# A Minibinder on the Helical Face of a GIY-YIG Domain Protein

The surface covered by this binder lies mainly across two helices of a GIY-YIG domain-containing protein from Gammaproteobacteria. Aliphatic and aromatic side chains fill its middle. Glutamates and an asparagine line one rim, a tryptophan and a lysine mark another, and a strand borders the patch.

Target sequence: MTTALYKFREGIPVFEQAINQLFEARPFVLGEADPPTNIGVYALFYDGALKYIGEAKGRKGLRDRLLSKHLSGDDNHTMQRVFMSKYPDRTDRRNFIKKNVSAKWLVMECPDTVSAVERLLIWALKPEWNNT

Starting minibinder, 67 residues: QKDSYLAQAILFLIYARGNPEEYEKNYDKGDEEKQVKFIQKVFEERYGVKNSKEEAKEIIKHLKELQ

Predicted starting complex, target first:
């Protein structure tokens, strides 16, 4: 058995634990969320359904993704487009999102694991908002 | 869509390994109707995904192949 195969097998429990920890996390509506600047994965829920799986690997991490990118009116982000017709006013739309979209997240340390978890979950669950 | 049911079977096994008491209590290997209901419950409550009875049966097919 090769050294690479042993390293792959040892990574599977860490990968499984990350997925379970993400979905066991307490959800926060975005208006009440205080995510850290660490890297990690996150899930967005609306109306009781999983709508988006994302990753944060940048310098400002989960906080930037959840509170800046997803709530920004200047972003062509899918969530802004989803609510544009019902809430054409930017302020009303942001307030609706803050009260009605919730997030779960998991702080992680390895960017490659973050990407792998994100891709598996998108493949398995096909969240509506991950489609452009 | 159909290619995702293998991945959902994998996610169900990850759930089961992380929640062994709930799995043992609710997943009856001899009763497909109970398997369908439990899979539907897990995906809706944990993952926020609603599966039809037919979709749960596809997941069960993959679970049998993985075991």
């Amino acid at each position: 058995m090769t050294t690479a195969l042993y390293k792959f097998r040892e990574g599977i429990p860490v990968f499984e634990q990350a997925i379970n920890q993400l979905f066991e996390a307490r959800p926060f509506v975005l208006g009440e969320a205080d995510p850290p600047t660490n890297i990690g994965v996150y899930a967005l829920f609306y109306d009781g359904a999983l709508k988006y799986i994302g990753e944060a690997k940048g310098r400002k991490g989960l906080r930037d993704r959840l509170l800046s990118k997803h709530l920004s009116g200047d972003d062509n982000h899918t969530m802004q487009r989803v609510f544009m017709s019902k809430y054409p006013d930017r302020t009303d739309r942001r307030n609706f999102i803050k009260k009605n979209v919730s997030a779960k997240w998991l702080v992680m340390e390895c960017p490659d694991t973050v990407s792998a978890v994100e891709r598996l979950l998108i493949w398995a669950l096909k969240p509506e908002w991950n489609n452009t | 869509q159909k290619d995702s049911y293998l991945a959902q079977a994998i996610l169900f096994l990850i759930y089961a390994r992380g929640n062994p008491e709930e799995y043992e209590k609710n997943y009856d290997k001899g009763d497909e109707e109970k398997q369908v209901k439990f899979i539907q419950k897990v995906f809706e409550e944990r993952y926020g995904v609603k599966n039809s009875k037919e979709e749960a049966k596809e997941i069960i097919k993959h679970l049998k192949e993985l075991q």

All structures and binding outcomes described here are computed predictions, and none comes from an experiment.

In the starting model, the binder's first helix runs from S4, beside target K126, to R17, beside target E16. Its third helix and the following loop meet target N20, F23, E24, L50 and L125. Each mutant is made from, and compared with, the best design so far, called the reference. Mutations always refer to the binder.

## 1. R17→K + Y47→R

In the R17→K + Y47→R mutant, predicted recognition of the target is far poorer. In the reference, R17 on the first helix forms a salt bridge with target E16, and Y47 on the third rests against target F23 and L125. The mutant cannot be placed reliably. Lysine conserves the charge at 17, whereas arginine brings a charge to a nonpolar patch, so Y47→R is the likelier cause, although the pair does not isolate it.

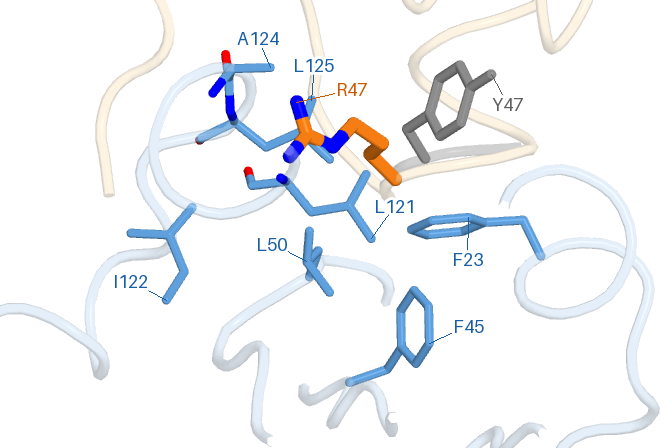
Y47→R laid onto the reference pose, with the old side chain gray, the new one orange and target residues, including F23, L50 and L125, blue. Here and below, any dashes link polar atoms that lie close in one sampled model; the text goes by what most predictions agree on, which may be fewer bonds.

## 2. N19→Y

Computed for N19→Y: much weaker binding to the target. N19, in the loop after the binder's first helix, only grazes target E24, while the tyrosine reaches it with a hydrogen bond. That added contact does not explain the loss.

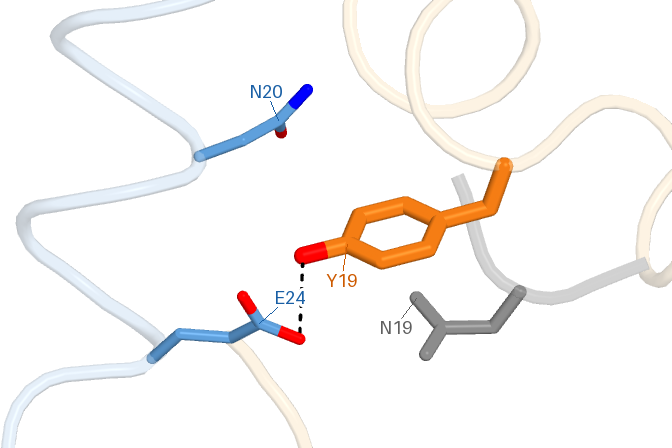
N19→Y beside target N20 and E24.

## 3. I14→K + V49→K

With I14→K + V49→K, the design is expected to bind far more loosely than the reference. Binder I14 lies against target E16 and I19, its backbone hydrogen-bonded to N20, and loop residue V49 touches target L125. No dependable arrangement emerges for the mutant. Both lysines put charge where a branched hydrocarbon meets nonpolar surface, and either could be costly to strip of water.

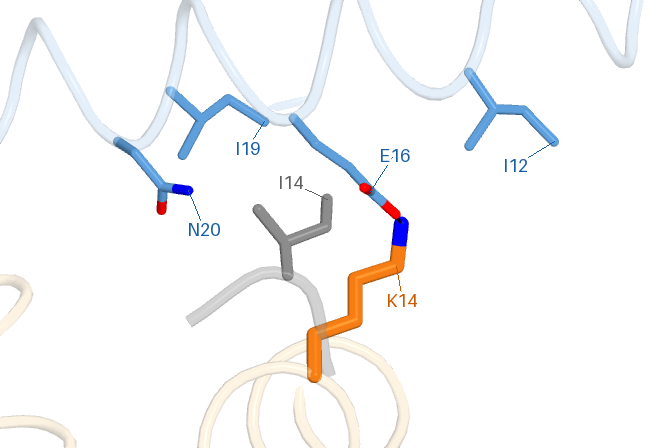
I14→K with target I12, E16, I19 and N20.

## 4. A7→V + G48→P

In the A7→V + G48→P mutant, the modelled interaction is greatly weakened. A7, on the first helix, sits against target W123 and A124, and loop residue G48 makes a main-chain hydrogen bond to the backbone of target L50. The mutant's placement is uncertain. Proline lacks an amide hydrogen and restricts the backbone, so it plausibly disrupts that pairing, though valine, a poorer helix former than alanine, may contribute.

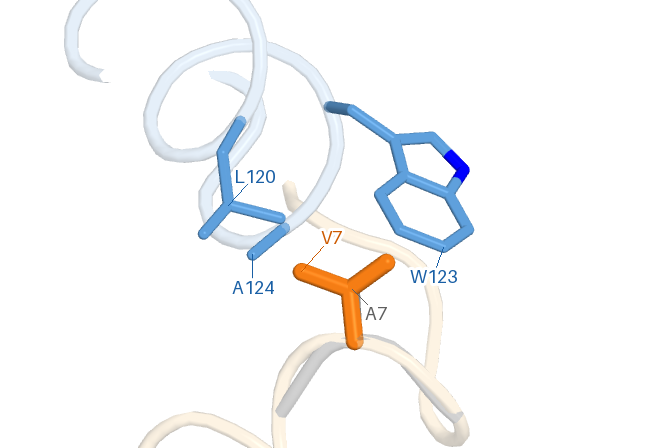
A7→V superimposed on the reference pose, near target L120, W123 and A124.

## 5. L11→E

L11→E brings a probable, and severe, impairment of predicted binding. From the middle of the first helix, L11 nestles among target I19, L121, A124 and L125, bridging both target helices. With glutamate there, no convincing complex forms. This single mutation suggests that the hydrophobic center cannot accommodate a carboxylate in place of leucine.

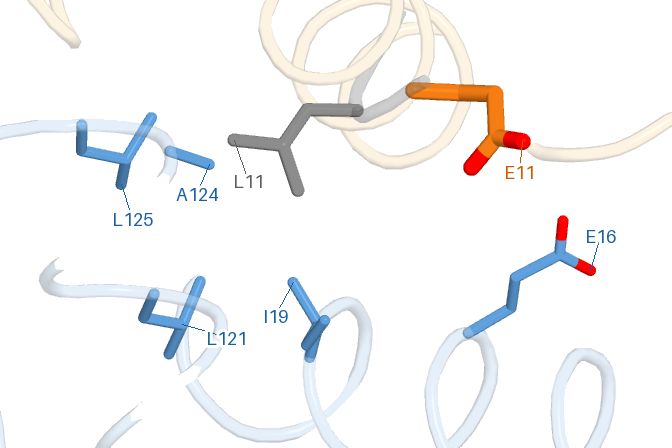
L11→E among target I19, L121, A124 and L125.

## 6. S4→T + R17→H

In the S4→T + R17→H mutant, recognition is predicted to be much poorer. These positions lie at opposite ends of the first helix, S4 against target K126 and R17 paired with target E16. The new contacts cannot be read with confidence. Histidine, shorter and mostly neutral, would probably forfeit the salt bridge, and threonine adds a branch next to the helical backbone. Their shares of the loss remain unresolved.

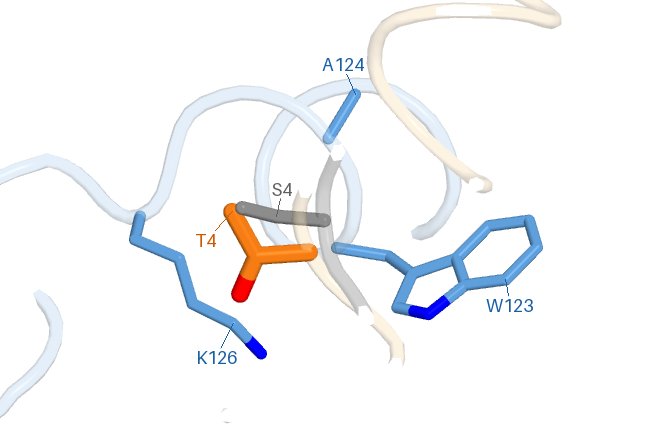
S4→T near target W123, A124 and K126.

## 7. A7→K + I14→T

Computed for A7→K + I14→T: essentially unaltered binding. K7 keeps alanine's contacts with target W123 and A124 and adds a hydrogen bond to the W123 backbone, but approaches the like charge of K126. T14 retains isoleucine's contacts and gains a hydrogen bond to target E16.

Elsewhere, binder S4 leaves target K126, binder Q8 loses its bond to the target A124 backbone, and binder L11 parts from target L121. Gains and losses appear to cancel, and the starting design remains the reference.

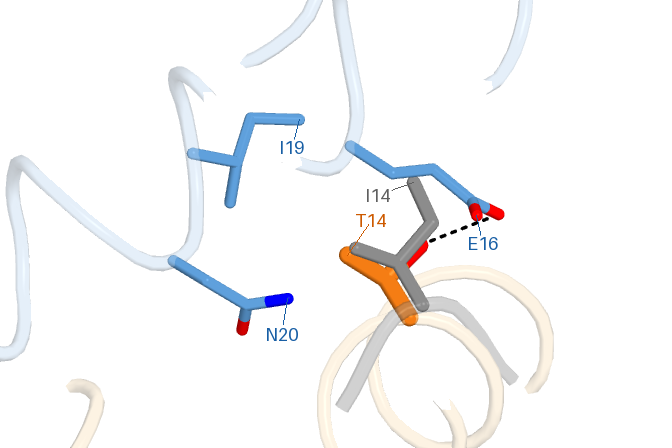
I14→T with target E16, I19 and N20.

## 8. S4→N

S4→N yields a design predicted to bind more tightly than the reference. Serine simply leans on target K126. Asparagine keeps that contact and also hydrogen-bonds to the backbone of target A124. Carbonyls near the end of a helix often lack partners within it, so the longer amide may be finding an available acceptor. S4→N is carried forward into the new reference.

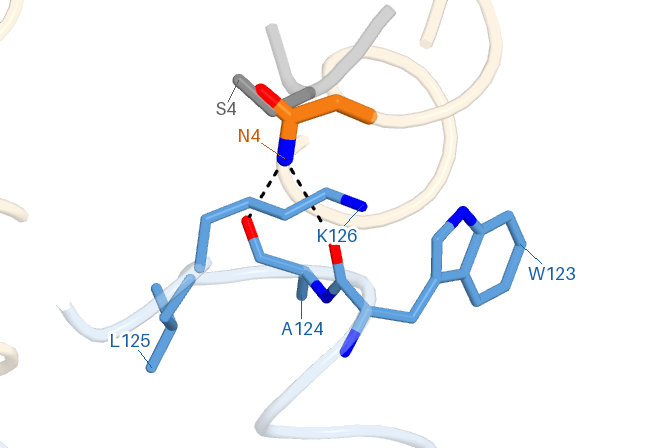
S4→N beside target W123, A124, L125 and K126.

## 9. Y47→I + G48→P

In the Y47→I + G48→P mutant, the computed interaction is sharply weakened. The mutations remove the aromatic ring lying on target F23 and L125 and alter the backbone that pairs with target L50, leaving no trustworthy binding geometry. A second large loss with G48→P strengthens the suspicion against proline, but again it has a companion that could be responsible.

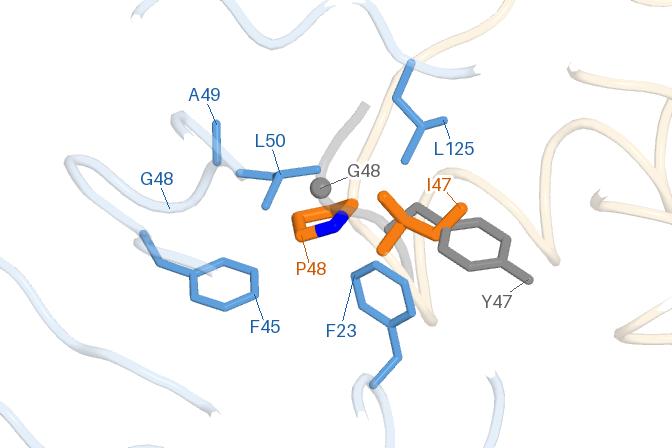
Y47→I + G48→P facing target F23, F45, L50 and L125.

## 10. N4→Y + L11→K

For N4→Y + L11→K, the prediction is a major impairment. In the reference, N4 contacts target A124 and K126, while L11 occupies the nonpolar hollow formed by target I19, L121, A124 and L125. The mutant finds no well-defined position. Taken with L11→E, this suggests that the hollow rejects charge of either sign, although the bulky tyrosine at 4 may also interfere.

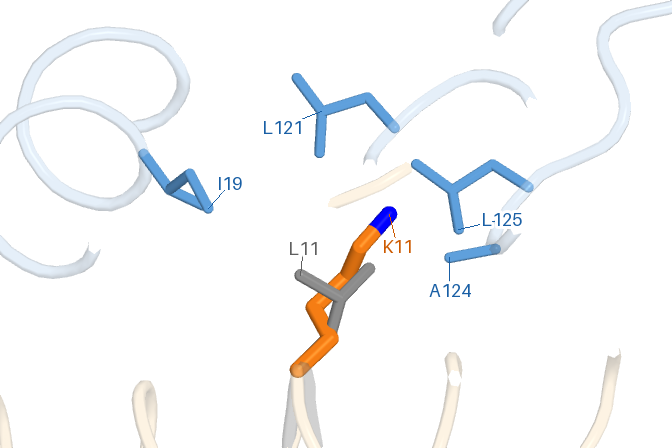
L11→K overlaid on the reference pose, among target I19, L121, A124 and L125.

## 11. D3→G

In the D3→G mutant, predicted recognition is intact. D3, near the binder's amino terminus, only brushes target W123, and glycine makes similarly glancing contact with W123 through K126. Neighboring N4 rearranges: it meets target W123 and makes main-chain hydrogen bonds with W123 and A124, giving up its earlier A124 bond and its K126 contact. Binder V49 also loses touch with target L125. The exchange appears even, and the mutation is not kept.

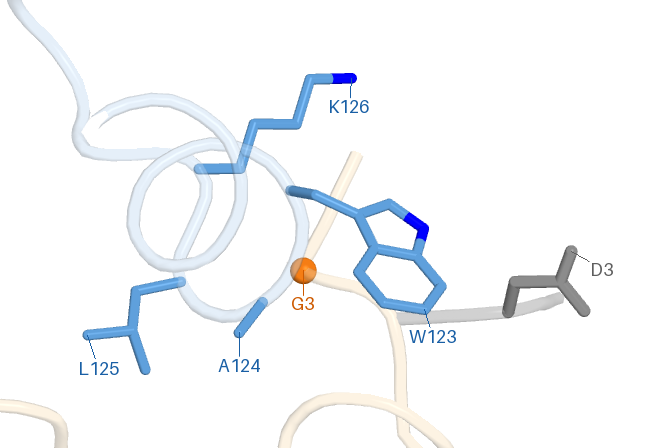
D3→G, with the earlier binder laid onto the new pose, near target W123 through K126.

## 12. D3→E + A7→L

Computed for D3→E + A7→L: about the same binding. E3 settles against target W123, which aspartate scarcely reaches, and L7 adds target L120 to alanine's contacts with W123 and A124. Farther along, binder L11 loses target A124, and binder I14 loses both target I19 and its backbone bond to N20. Extra packing at one end of the helix may be paid for along its length. The reference stands.

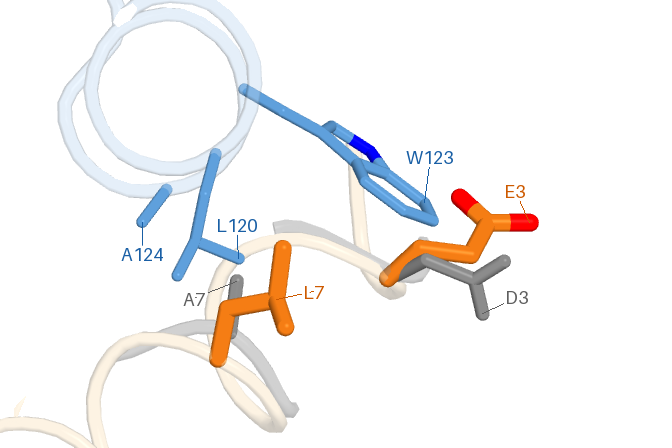
D3→E + A7→L against target L120, W123 and A124.

## 13. G18→R + N19→Y

With G18→R + N19→Y, the design is modelled as a tighter binder than the reference. G18, at the end of the first helix, hardly meets target N20. Arginine lies along that residue and forms a salt bridge with target E24, while Y19 turns a marginal E24 contact into a hydrogen bond. Binder R17 gains packing against target E16. In exchange, binder I14 loses its contacts with target I19 and N20, and binder R46 its bond to the N20 backbone.

Because N19→Y alone is strongly unfavorable, a reasonable inference is that R18 makes the difference by complementing the acidic rim. However, arginine is never tried alone, and this background also contains N4. Both mutations join the reference.

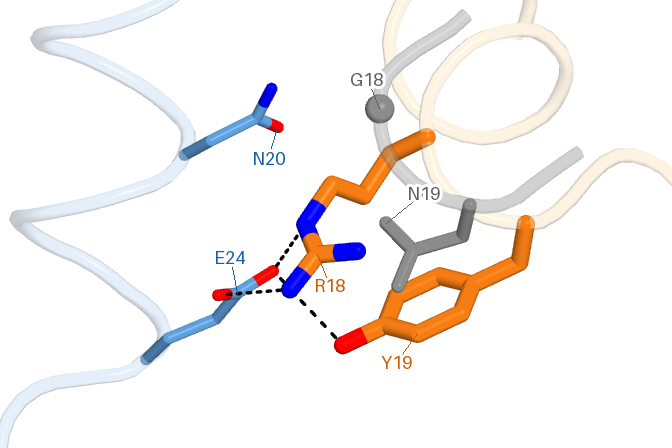
G18→R + N19→Y beside target N20 and E24.

## 14. Y47→W

In the Y47→W mutant, the predicted interaction is weakened. Tryptophan covers target F23 and L125 as tyrosine does, and binder R46 gains packing against target E24, so the contacts offer no clear explanation. The larger ring may simply fit less well. Tyrosine stays.

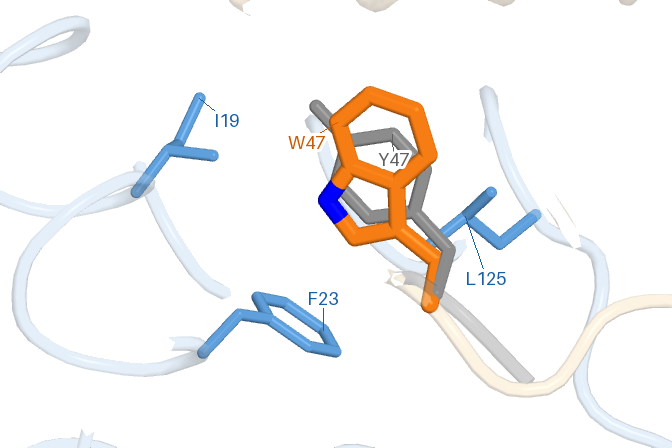
Y47→W with target I19, F23 and L125.

## 15. L6→F + R46→Y

L6→F + R46→Y gives a probable improvement in computed binding. L6, on the first helix, has no consistent contact with the target, whereas phenylalanine reaches target W123. On the third helix, R46 hydrogen-bonds to target N20 and forms a salt bridge with E24. Tyrosine hydrogen-bonds to both and lays its ring against target F23 and E24. Binder V49 also gains contact with target L50.

Each new ring meets an aromatic partner, and binder R18 may make a second positive charge near E24 dispensable. Neither mutation can be credited separately, and both are carried forward.

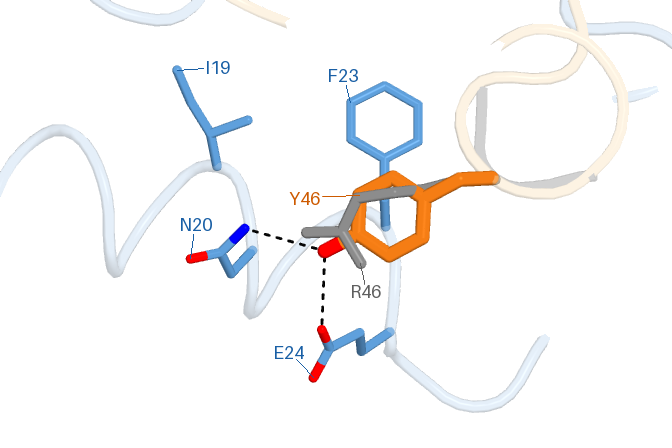
R46→Y among target I19, N20, F23 and E24.

## 16. N4→A

In the N4→A mutant, recognition is expected to remain about the same. In this reference, N4 touches target W123 and K126 and hydrogen-bonds to the A124 backbone, while alanine only skims all three. That bond is therefore apparently dispensable here, despite the earlier gain from S4→N. Alanine's preference for helices may compensate, or the contacts acquired since may suffice. The reference keeps N4.

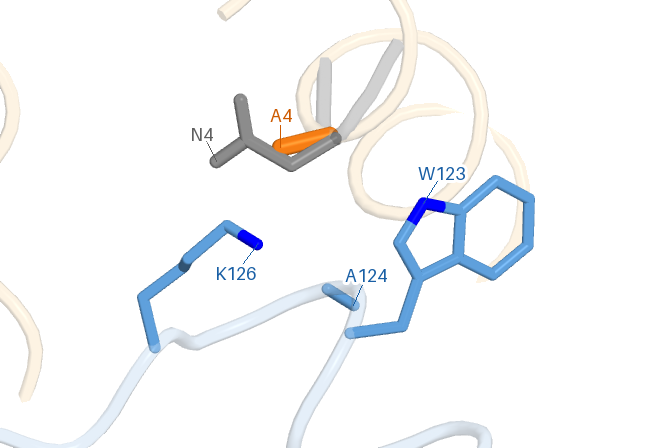
N4→A near target W123, A124 and K126.

## The resulting design

The best design overall is mutant 15, which carries S4→N + L6→F + G18→R + N19→Y + R46→Y. It is predicted to bind far better than the starting design, and its interface is modelled with confidence.

Final sequence: QKDNYFAQAILFLIYARRYPEEYEKNYDKGDEEKQVKFIQKVFEEYYGVKNSKEEAKEIIKHLKELQ

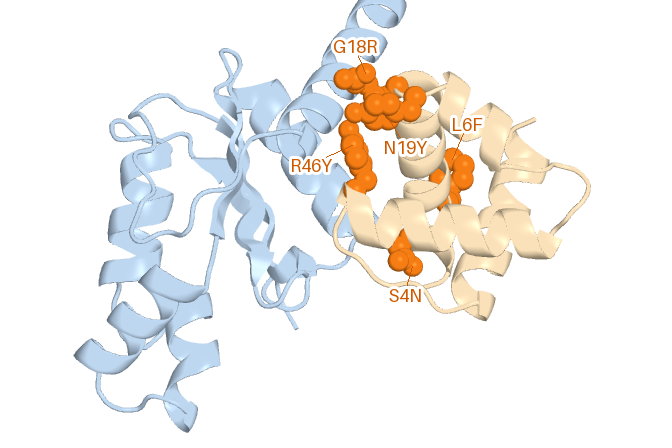
The whole final complex, with the target pale blue, the binder pale orange and the side chains that differ from the start as orange spheres.

## What this surface asks of a binder

The predictions favor a nonpolar center. Binder L11 fills the hollow among target I19, L121, A124 and L125, while binder F43, Y47 and V49 gather around L125. Tyrosine is preferred to tryptophan at 47, and glycine at 48 supplies the backbone pairing with target L50.

At the acidic rim, they favor positive charges and hydrogen-bond donors: binder R17 for target E16, and binder R18 together with Y19 for target E24. Tyrosine at 46, spanning target N20, F23 and E24, is favored in combination with phenylalanine at 6 against target W123. Binder positions 3, 4 and 7 allow some variety. Asparagine outperforms serine at 4, with alanine comparable in the final setting, and position 14 accepts threonine alongside K7.

The clearest things to avoid are glutamate at 11, tryptophan at 47 and tyrosine at 19 on its own. Paired mutations also caution, less decisively, against lysine at 11, 14 or 49, arginine or isoleucine at 47, proline at 48 and replacement of R17. Overall, the predictions favor keeping the hydrophobic center uncharged and adding complementary contacts around its edge.